# Editing a nanobody against a Mesorhizobium DUF6894 protein

A lone arginine stands out among the acidic and hydrophobic residues of this site on the target, a DUF6894 domain-containing protein from Mesorhizobium. All structures and binding outcomes here are computed, not measured.

Target: MPVFFFDIQDGKTRSPDTEGTEYLGIAEAQADAIRMLVAIAQDEWHDGVKSALAVQVYDDKHRPVVAAKIDCAVTVYDGPLRAN

Starting nanobody: EVQLLESGGGEVQPGGSLRLSCAASGFNLRIRAVSWYRQAPGKQREWVSTIDFARTTYYAESVKGRFTISRDNAKNTLYLQMSSLRAEDTAVYYCAKPAKMSRGLLYSGSGPDYWGQGTLVTVKP

This is the structural model for those sequences.
């Protein structure tokens, strides 16, 4: 079974995968890459936090095969809570 | 290197609750599945619960509805919340992970390669 490696980029922090995981194929690894991003965002992103979160999936020949990312952008408008 | 360090064991009355912790290092919990096992005196080590990177949880039938596995990715820590404890839950509890993961069935039967030192849970008579 093919082996894939999940390299997580969380802001400026990169977390490489040195162990790998066996899958039936690339489609299953891609599905798990997306689930990883969603789970990390749910666990670690809180109200008002802006963050870039990405995963790069490599095969066993170190070739990139999937890239995915999730972004959250917040705009806070200057309103009546500020004194002039 | 992979290290797993359990804590939170102790003595508790029947029907009581405890929360076990497993501090992990040397791997990224965000991309791995990790498990709890237990070993009662004179018995073989048995699987208790698993949580994967996507927070899908699995439980042995003997603990379903009473135990909850969870994790904190920021702290790289695994938890086991135990409630409605019974005498048969008395055991040394271990957190554990395989060296190699498989989302197919090929490696699911090999068991964990990395183990913590264990933490003792005693449910008083």
């Amino acid at each position: 079974m093919p082996v894939f490696f999940f390299d997580i980029q969380d802001g400026k922090t990169r977390s490489p995968d040195t162990e790998g995981t066996e899958y039936l194929g690339i489609a299953e690894a891609q599905a798990d890459a997306i689930r990883m991003l969603v789970a990390i965002a749910q666990d670690e992103w809180h109200d008002g936090v802006k963050s870039a979160l990405a995963v790069q999936v490599y095969d066993d020949k170190h070739r990139p095969v999937v890239a995915a990312k999730i972004d959250c952008a917040v705009t806070v408008y200057d309103g009546p809570l500020r004194a002039n | 290197e992979v290290q797993l360090l359990e804590s939170g064991g102790g003595e508790v009355q029947p029907g009581g609750s405890l929360r076990l912790s497993c501090a992990a290092s040397g791997f990224n919990l965000r991309i791995r599945a990790v498990s709890w096992y237990r070993q009662a005196p004179g018995k073989q080590r048995e699987w208790v619960s698993t949580i994967d990177f996507a927070r899908t949880t699995y439980y042995a039938e003997s603990v379903k509805g009473r135990f909850t596995i969870s994790r904190d990715n920021a702290k790289n820590t695994l938890y086991l919340q135990m409630s409605s404890l019974r005498a048969e839950d008395t055991a040394v509890y271990y957190c554990a992970k395989p060296a190699k993961m498989s989302r197919g069935l090929l490696y699911s039967g090999s068991g964990p390669d990395y183990w913590g030192q264990g933490t003792l849970v005693t449910v008083k008579p």

Each step edits the nanobody and is compared with the parent sequence, the best design so far. Edits carry forward only where stated.

## Step 1

What happens with lysine in place of Arg32, serine of Phe53, leucine of Arg103 and isoleucine of Leu106? The arginines pair with target acids, and Phe53 lies against a target helix.

Predicted affinity is lower. No reliable pose emerges, so the cause is unclear.

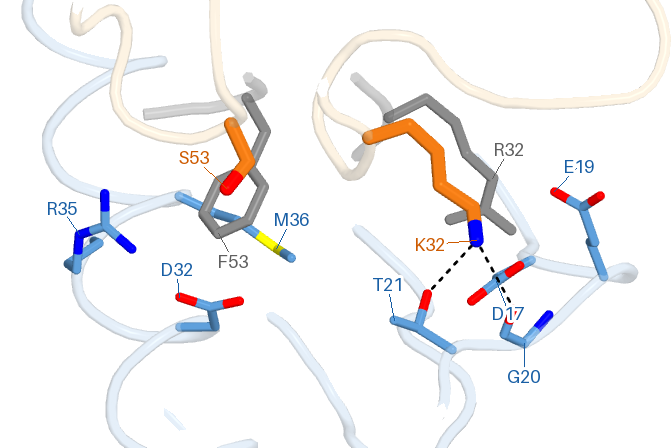
Arg32 to lysine and Phe53 to serine (old gray, new orange), with target Glu19 and Met36 (blue). These views use one predicted model apiece and draw its polar contacts as dashes; the discussion ignores those that don't recur across predictions.

## Step 2

What about phenylalanine in place of Leu29, lysine of Arg32 and glycine of Met101? Arg32 bridges to target Asp17 and Glu19; Met101 touches target Thr21.

The modelled interface improves, and this becomes the parent sequence. Lys32 keeps the Glu19 bridge, while Gly101 forms backbone hydrogen bonds with target Gly20 and Glu22. Glycine's flexibility may help the backbones pair.

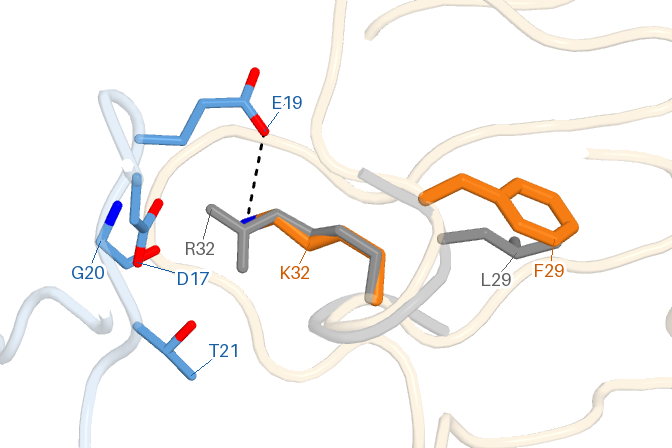
Arg32 to lysine and Leu29 to phenylalanine, with target Glu19 and Gly20.

## Step 3

How do proline in place of Ile31 and lysine in place of Arg55 fare? Ile31 nestles against target Ile8, Asp17 and Met36; Arg55 pairs with target Asp43.

They come out far behind in the prediction, without a dependable pose. Proline may distort the CDR1 binding loop.

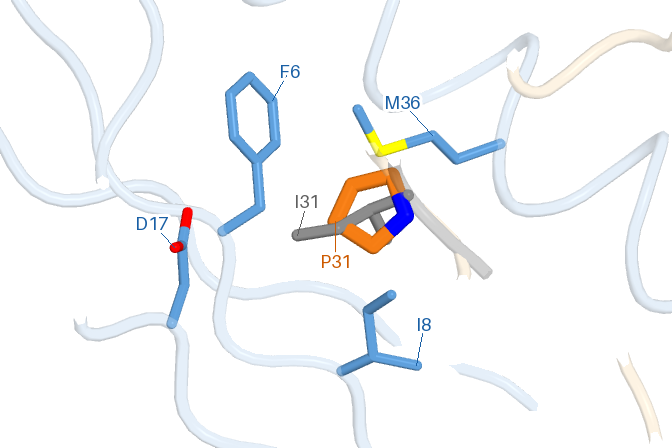
Ile31 to proline, with target Ile8 and Met36.

## Step 4

What follows from threonine in place of Phe27, isoleucine of Arg30, tyrosine of Ile31 and lysine of Arg55? Arg30 bridges to target Asp10 and Glu44.

Predicted affinity is much lower. Tyr31 additionally reaches target Phe6 and Ser15, but the salt bridges of binder Arg30 and Lys32 disappear, which probably outweighs that packing.

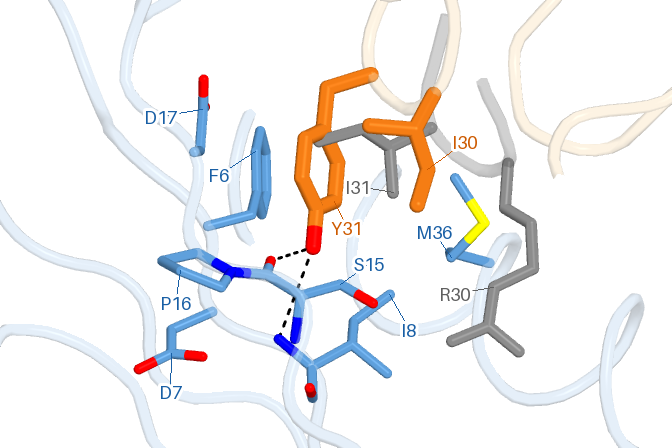
Ile31 to tyrosine and Arg30 to isoleucine, with target Phe6, Ile8 and Ser15.

## Step 5

And tyrosine in place of Arg30, glycine of Asp52 and methionine of Ala54? Asp52 pairs with target Arg35, which Ala54 grazes.

The modelled interface deteriorates sharply. The pose is uncertain, but removing two salt-bridging side chains is a plausible cause.

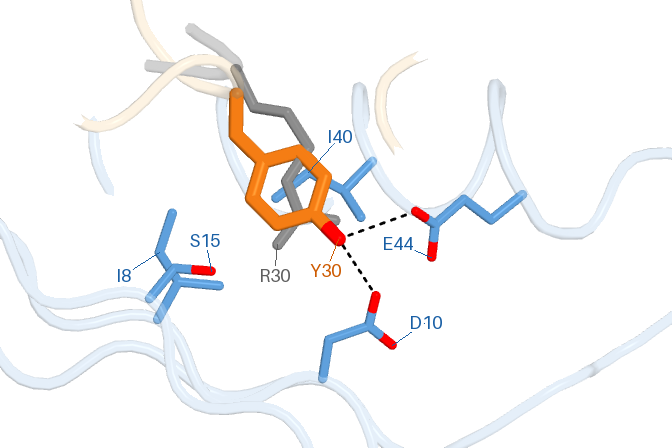
Arg30 to tyrosine, with target Asp10, Ile40 and Glu44.

## Step 6

What comes of proline in place of Ala33 and glutamate in place of Gly101? Only the glycine contacts the target, through its backbone.

This variant comes out behind in the prediction. Glu101 contacts target Thr21 but loses the bond to target Gly20, and its charge may suit this acidic loop poorly.

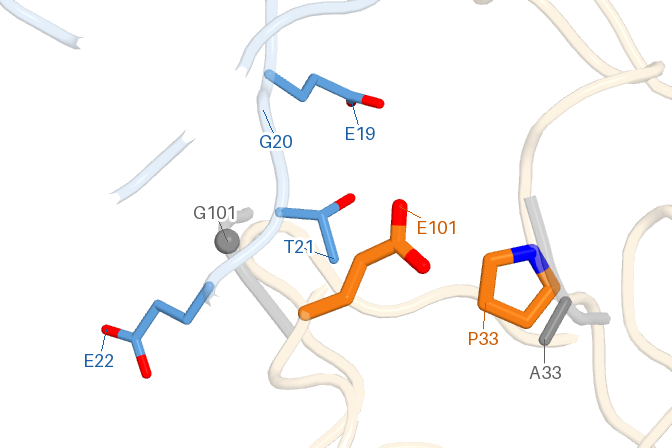
Gly101 to glutamate and Ala33 to proline, with target Thr21 and Glu22.

## Step 7

What changes with histidine in place of Phe53 and glutamate in place of Asp113? Phe53 rests on target Asp32, Arg35 and Met36; Asp113 sits near the like-charged target Glu19.

Predicted affinity is lower. Glu113 makes no lasting contact, and His53 keeps the same neighbours, so its smaller, more polar ring may cover them less well.

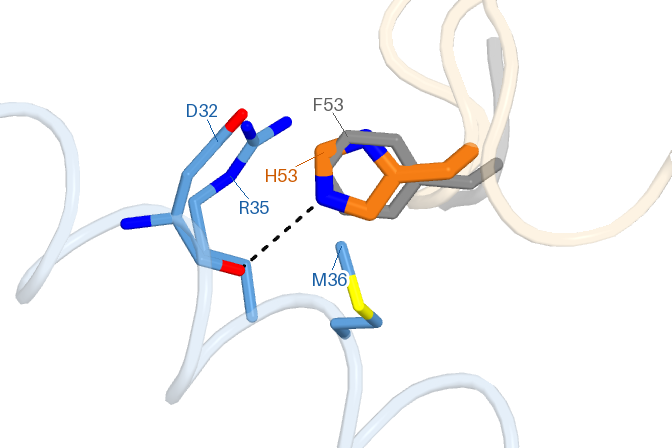
Phe53 to histidine, with target Asp32, Arg35 and Met36.

## Step 8

What about phenylalanine in place of Ile31, glutamate of Ala54, valine of Ser102 and asparagine of Arg103? Ser102 brushes target Thr21; Arg103 touches target Thr21 and Tyr23 and bridges to target Asp32.

The design falls far behind in the prediction. With no trustworthy pose, contacts cannot say why.

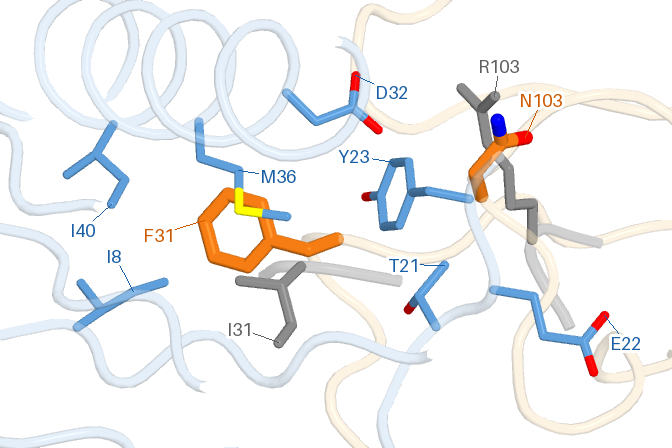
Arg103 to asparagine and Ile31 to phenylalanine, with target Ile8, Tyr23 and Asp32.

## Step 9

How do valine in place of Ala54, glutamine of Lys100 and asparagine of Gly101 fare? Lys100 leans on target Glu19, beside Gly101's backbone bonds.

The modelled interface deteriorates greatly. Val54 meets target Arg35, but binder Asp52 loses its bridge there. Gln100 disengages and Asn101 lacks the backbone bonds, probably loosening the CDR3 loop.

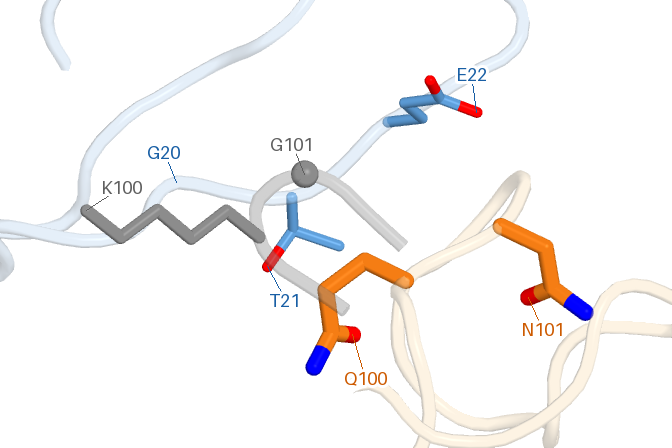
Gly101 to asparagine and Lys100 to glutamine, with target Gly20 through Glu22, the old binder overlaid on the new pose.

## Step 10

What does phenylalanine do in place of both Ile31 and Arg103, which touch target Met36 and Tyr23 respectively?

Predicted affinity is far lower. Phe103 reaches only target Met1. Phe31 keeps target Ile8 but leaves target Asp17 and Met36, suggesting that a ring fits isoleucine's niche poorly.

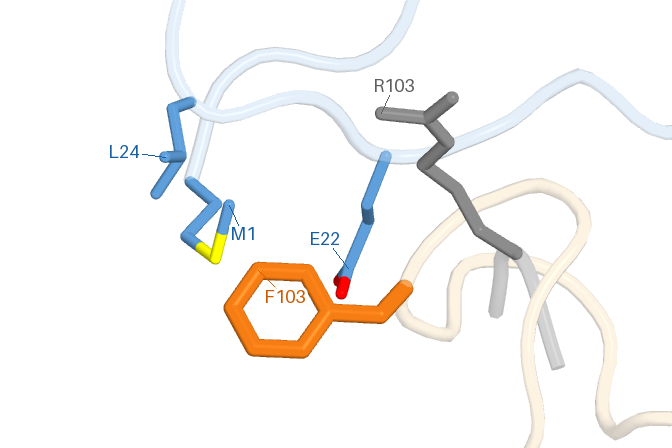
Arg103 to phenylalanine, with target Met1, Glu22 and Leu24, the old binder overlaid on the new pose.

## Step 11

And glycine in place of Arg30, leucine of Phe53 and asparagine of Asp113? Besides pairing with acids, Arg30 lies against target Ile40.

The variant comes out behind in the prediction. Leu53 retains phenylalanine's helix contacts, whereas Gly30 holds nothing, so the missing arginine is a likely contributor.

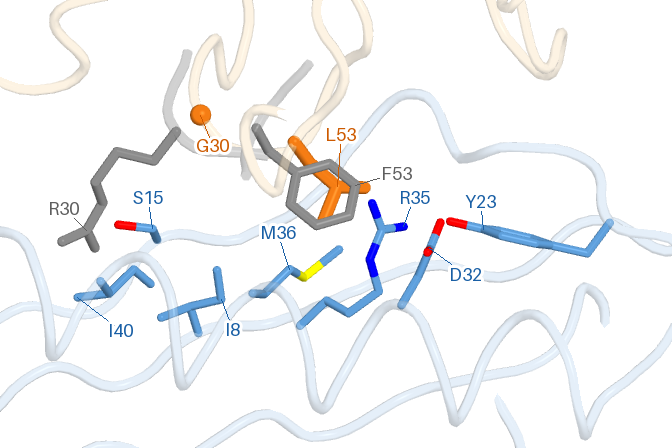
Phe53 to leucine and Arg30 to glycine, with target Met36 and Ile40.

## Step 12

What happens with valine in place of Ser102 and proline in place of Gly104? The serine grazes target Thr21; the glycine has no stable contact.

Predicted affinity is higher, and both edits join the parent sequence. Val102 only skims the target, but binder Gly101 gains a backbone bond to target Glu19, and binder Arg30 trades target Asp10 for Asp43. Pro104 may help indirectly by stiffening CDR3.

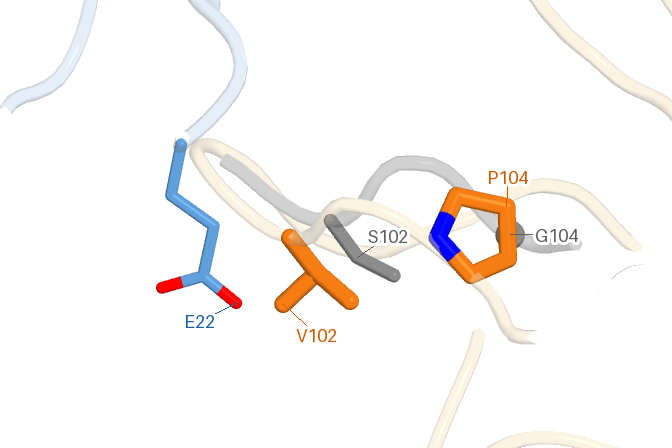
Ser102 to valine and Gly104 to proline, with target Glu22.

## Step 13

What follows from leucine in place of Arg55, glycine of Thr56 and leucine of Lys97? Arg55 and Lys97 bridge to target Asp43 and Glu19 respectively; Thr56 brushes target Arg35.

The modelled interface deteriorates. Leucine cannot form either salt bridge, which probably explains the loss.

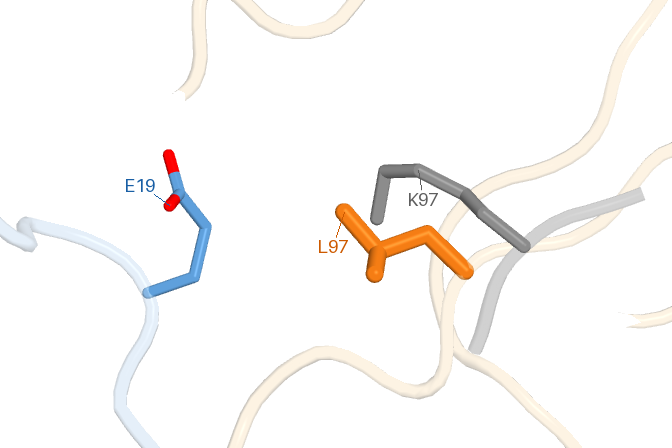
Lys97 to leucine, with target Glu19.

## Step 14

What comes of isoleucine in place of both Pro98 and Arg103, valine of Pro112 and asparagine of Asp113? Only Arg103 steadily contacts the target, including its bridge to target Asp32.

This design comes out ahead in the prediction and becomes the parent sequence. The new side chains hardly meet the target, but binder Val2 and Lys97 settle against target Glu19, and binder Lys32 shifts its bridge to target Asp17. Removing two prolines may reshape CDR3, though no edit is isolated.

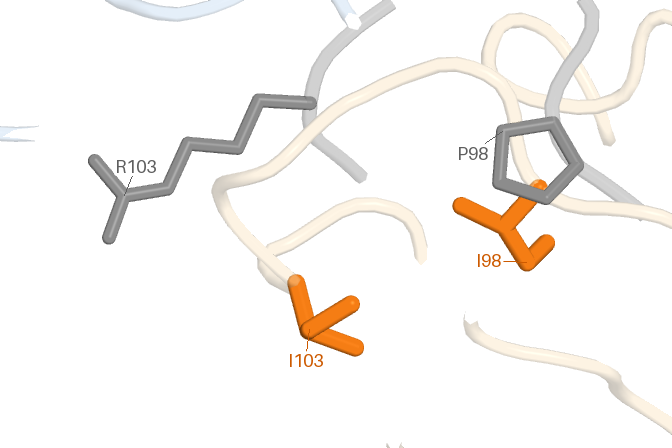
Arg103 and Pro98 to isoleucine, the old binder overlaid on the new pose, with no target residue near enough to draw.

## Step 15

How do arginine in place of Lys32, proline of Ala99 and methionine of Gly101 fare? Lys32 contacts target Asp17, Glu19 and Thr21; the others bond to target Glu22's backbone.

Predicted affinity is much lower. Arg32 adds a bridge to target Glu19 and Met101 reaches target Phe6 and Met36, but both Glu22 bonds vanish, probably the greater cost. Proline has no backbone hydrogen to donate.

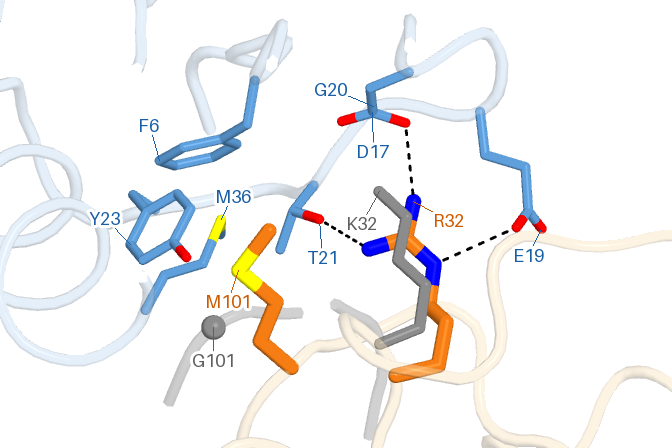
Lys32 to arginine and Gly101 to methionine, with target Phe6, Glu19 and Met36.

## Step 16

What about methionine in place of Arg30, leucine of both Asp52 and Thr56, and aspartate of Ala99? Arg30 pairs with target Asp43, and Asp52 with target Arg35.

The modelled interface deteriorates severely, leaving no convincing pose. Losing both charge pairs may be responsible.

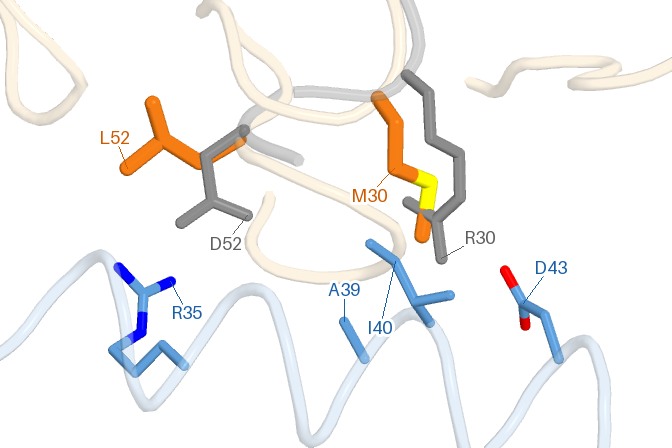
Arg30 to methionine and Asp52 to leucine, with target Arg35 and Asp43, the variant overlaid on the earlier pose.

## Step 17

And threonine in place of Lys32, which grips the target's acidic loop, with glutamate in place of Ala54, which skims target Arg35 and Ala39?

The pair comes out far behind in the prediction. The pose is unresolved, but short, neutral threonine seems unlikely to replace lysine's contacts.

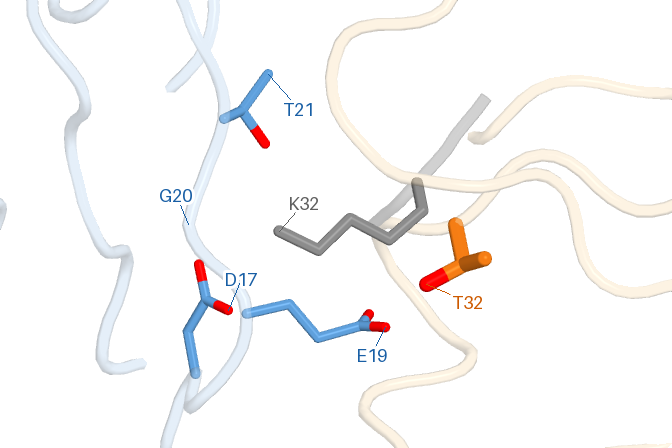
Lys32 to threonine, with target Asp17, Glu19 and Thr21.

## Step 18

What changes with arginine in place of Lys97 and isoleucine in place of Gly101, which contact target Glu19 and Glu22 respectively?

Predicted affinity is far lower. Arg97 gains a bridge to Glu19, but Ile101 loses the backbone bond, perhaps because its branched side chain prevents close approach.

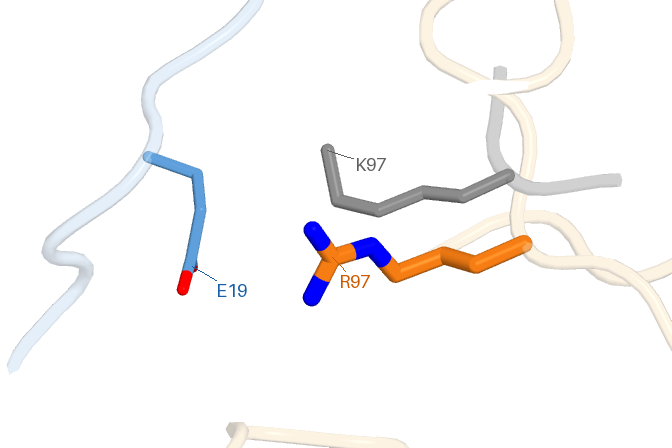
Lys97 to arginine, with target Glu19.

## What does this target want from a binder?

The best design combines steps 2, 12 and 14, and its predicted affinity is far higher than the starting nanobody's.

Final nanobody: EVQLLESGGGEVQPGGSLRLSCAASGFNFRIKAVSWYRQAPGKQREWVSTIDFARTTYYAESVKGRFTISRDNAKNTLYLQMSSLRAEDTAVYYCAKIAKGVIPLLYSGSGVNYWGQGTLVTVKP

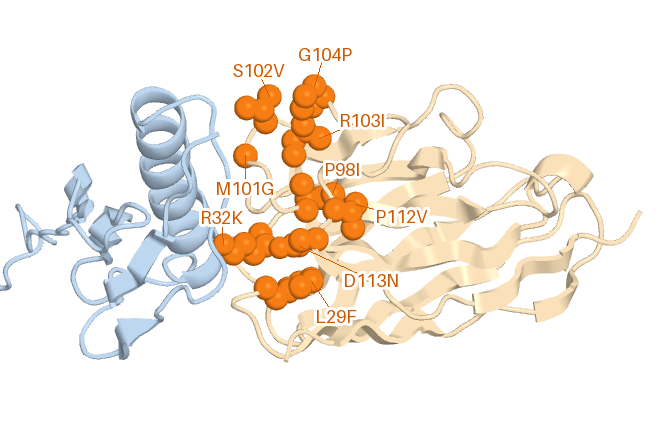
The final complex, target pale blue and binder pale orange, with side chains changed from the start as orange spheres.

The predictions favor complementary charges: binder Arg30 and Arg55 at target Asp43, binder Lys32 and Lys97 along the target's Asp17 to Glu19 stretch, and binder Asp52 at target Arg35. Around target Met36, they favor the binder's compact, hydrophobic Ile31 and aromatic Phe53.

In CDR3 they favor backbone pairing of Ala99 and Gly101 with target Glu22, possibly supported by Val102 and Pro104. Binder Arg103 proves dispensable, at least alongside the other edits of step 14.

They disfavor rings at binder position 31, anything larger than glycine at 101, and removal of the favored charges. Since every step combines edits, these preferences remain inferences.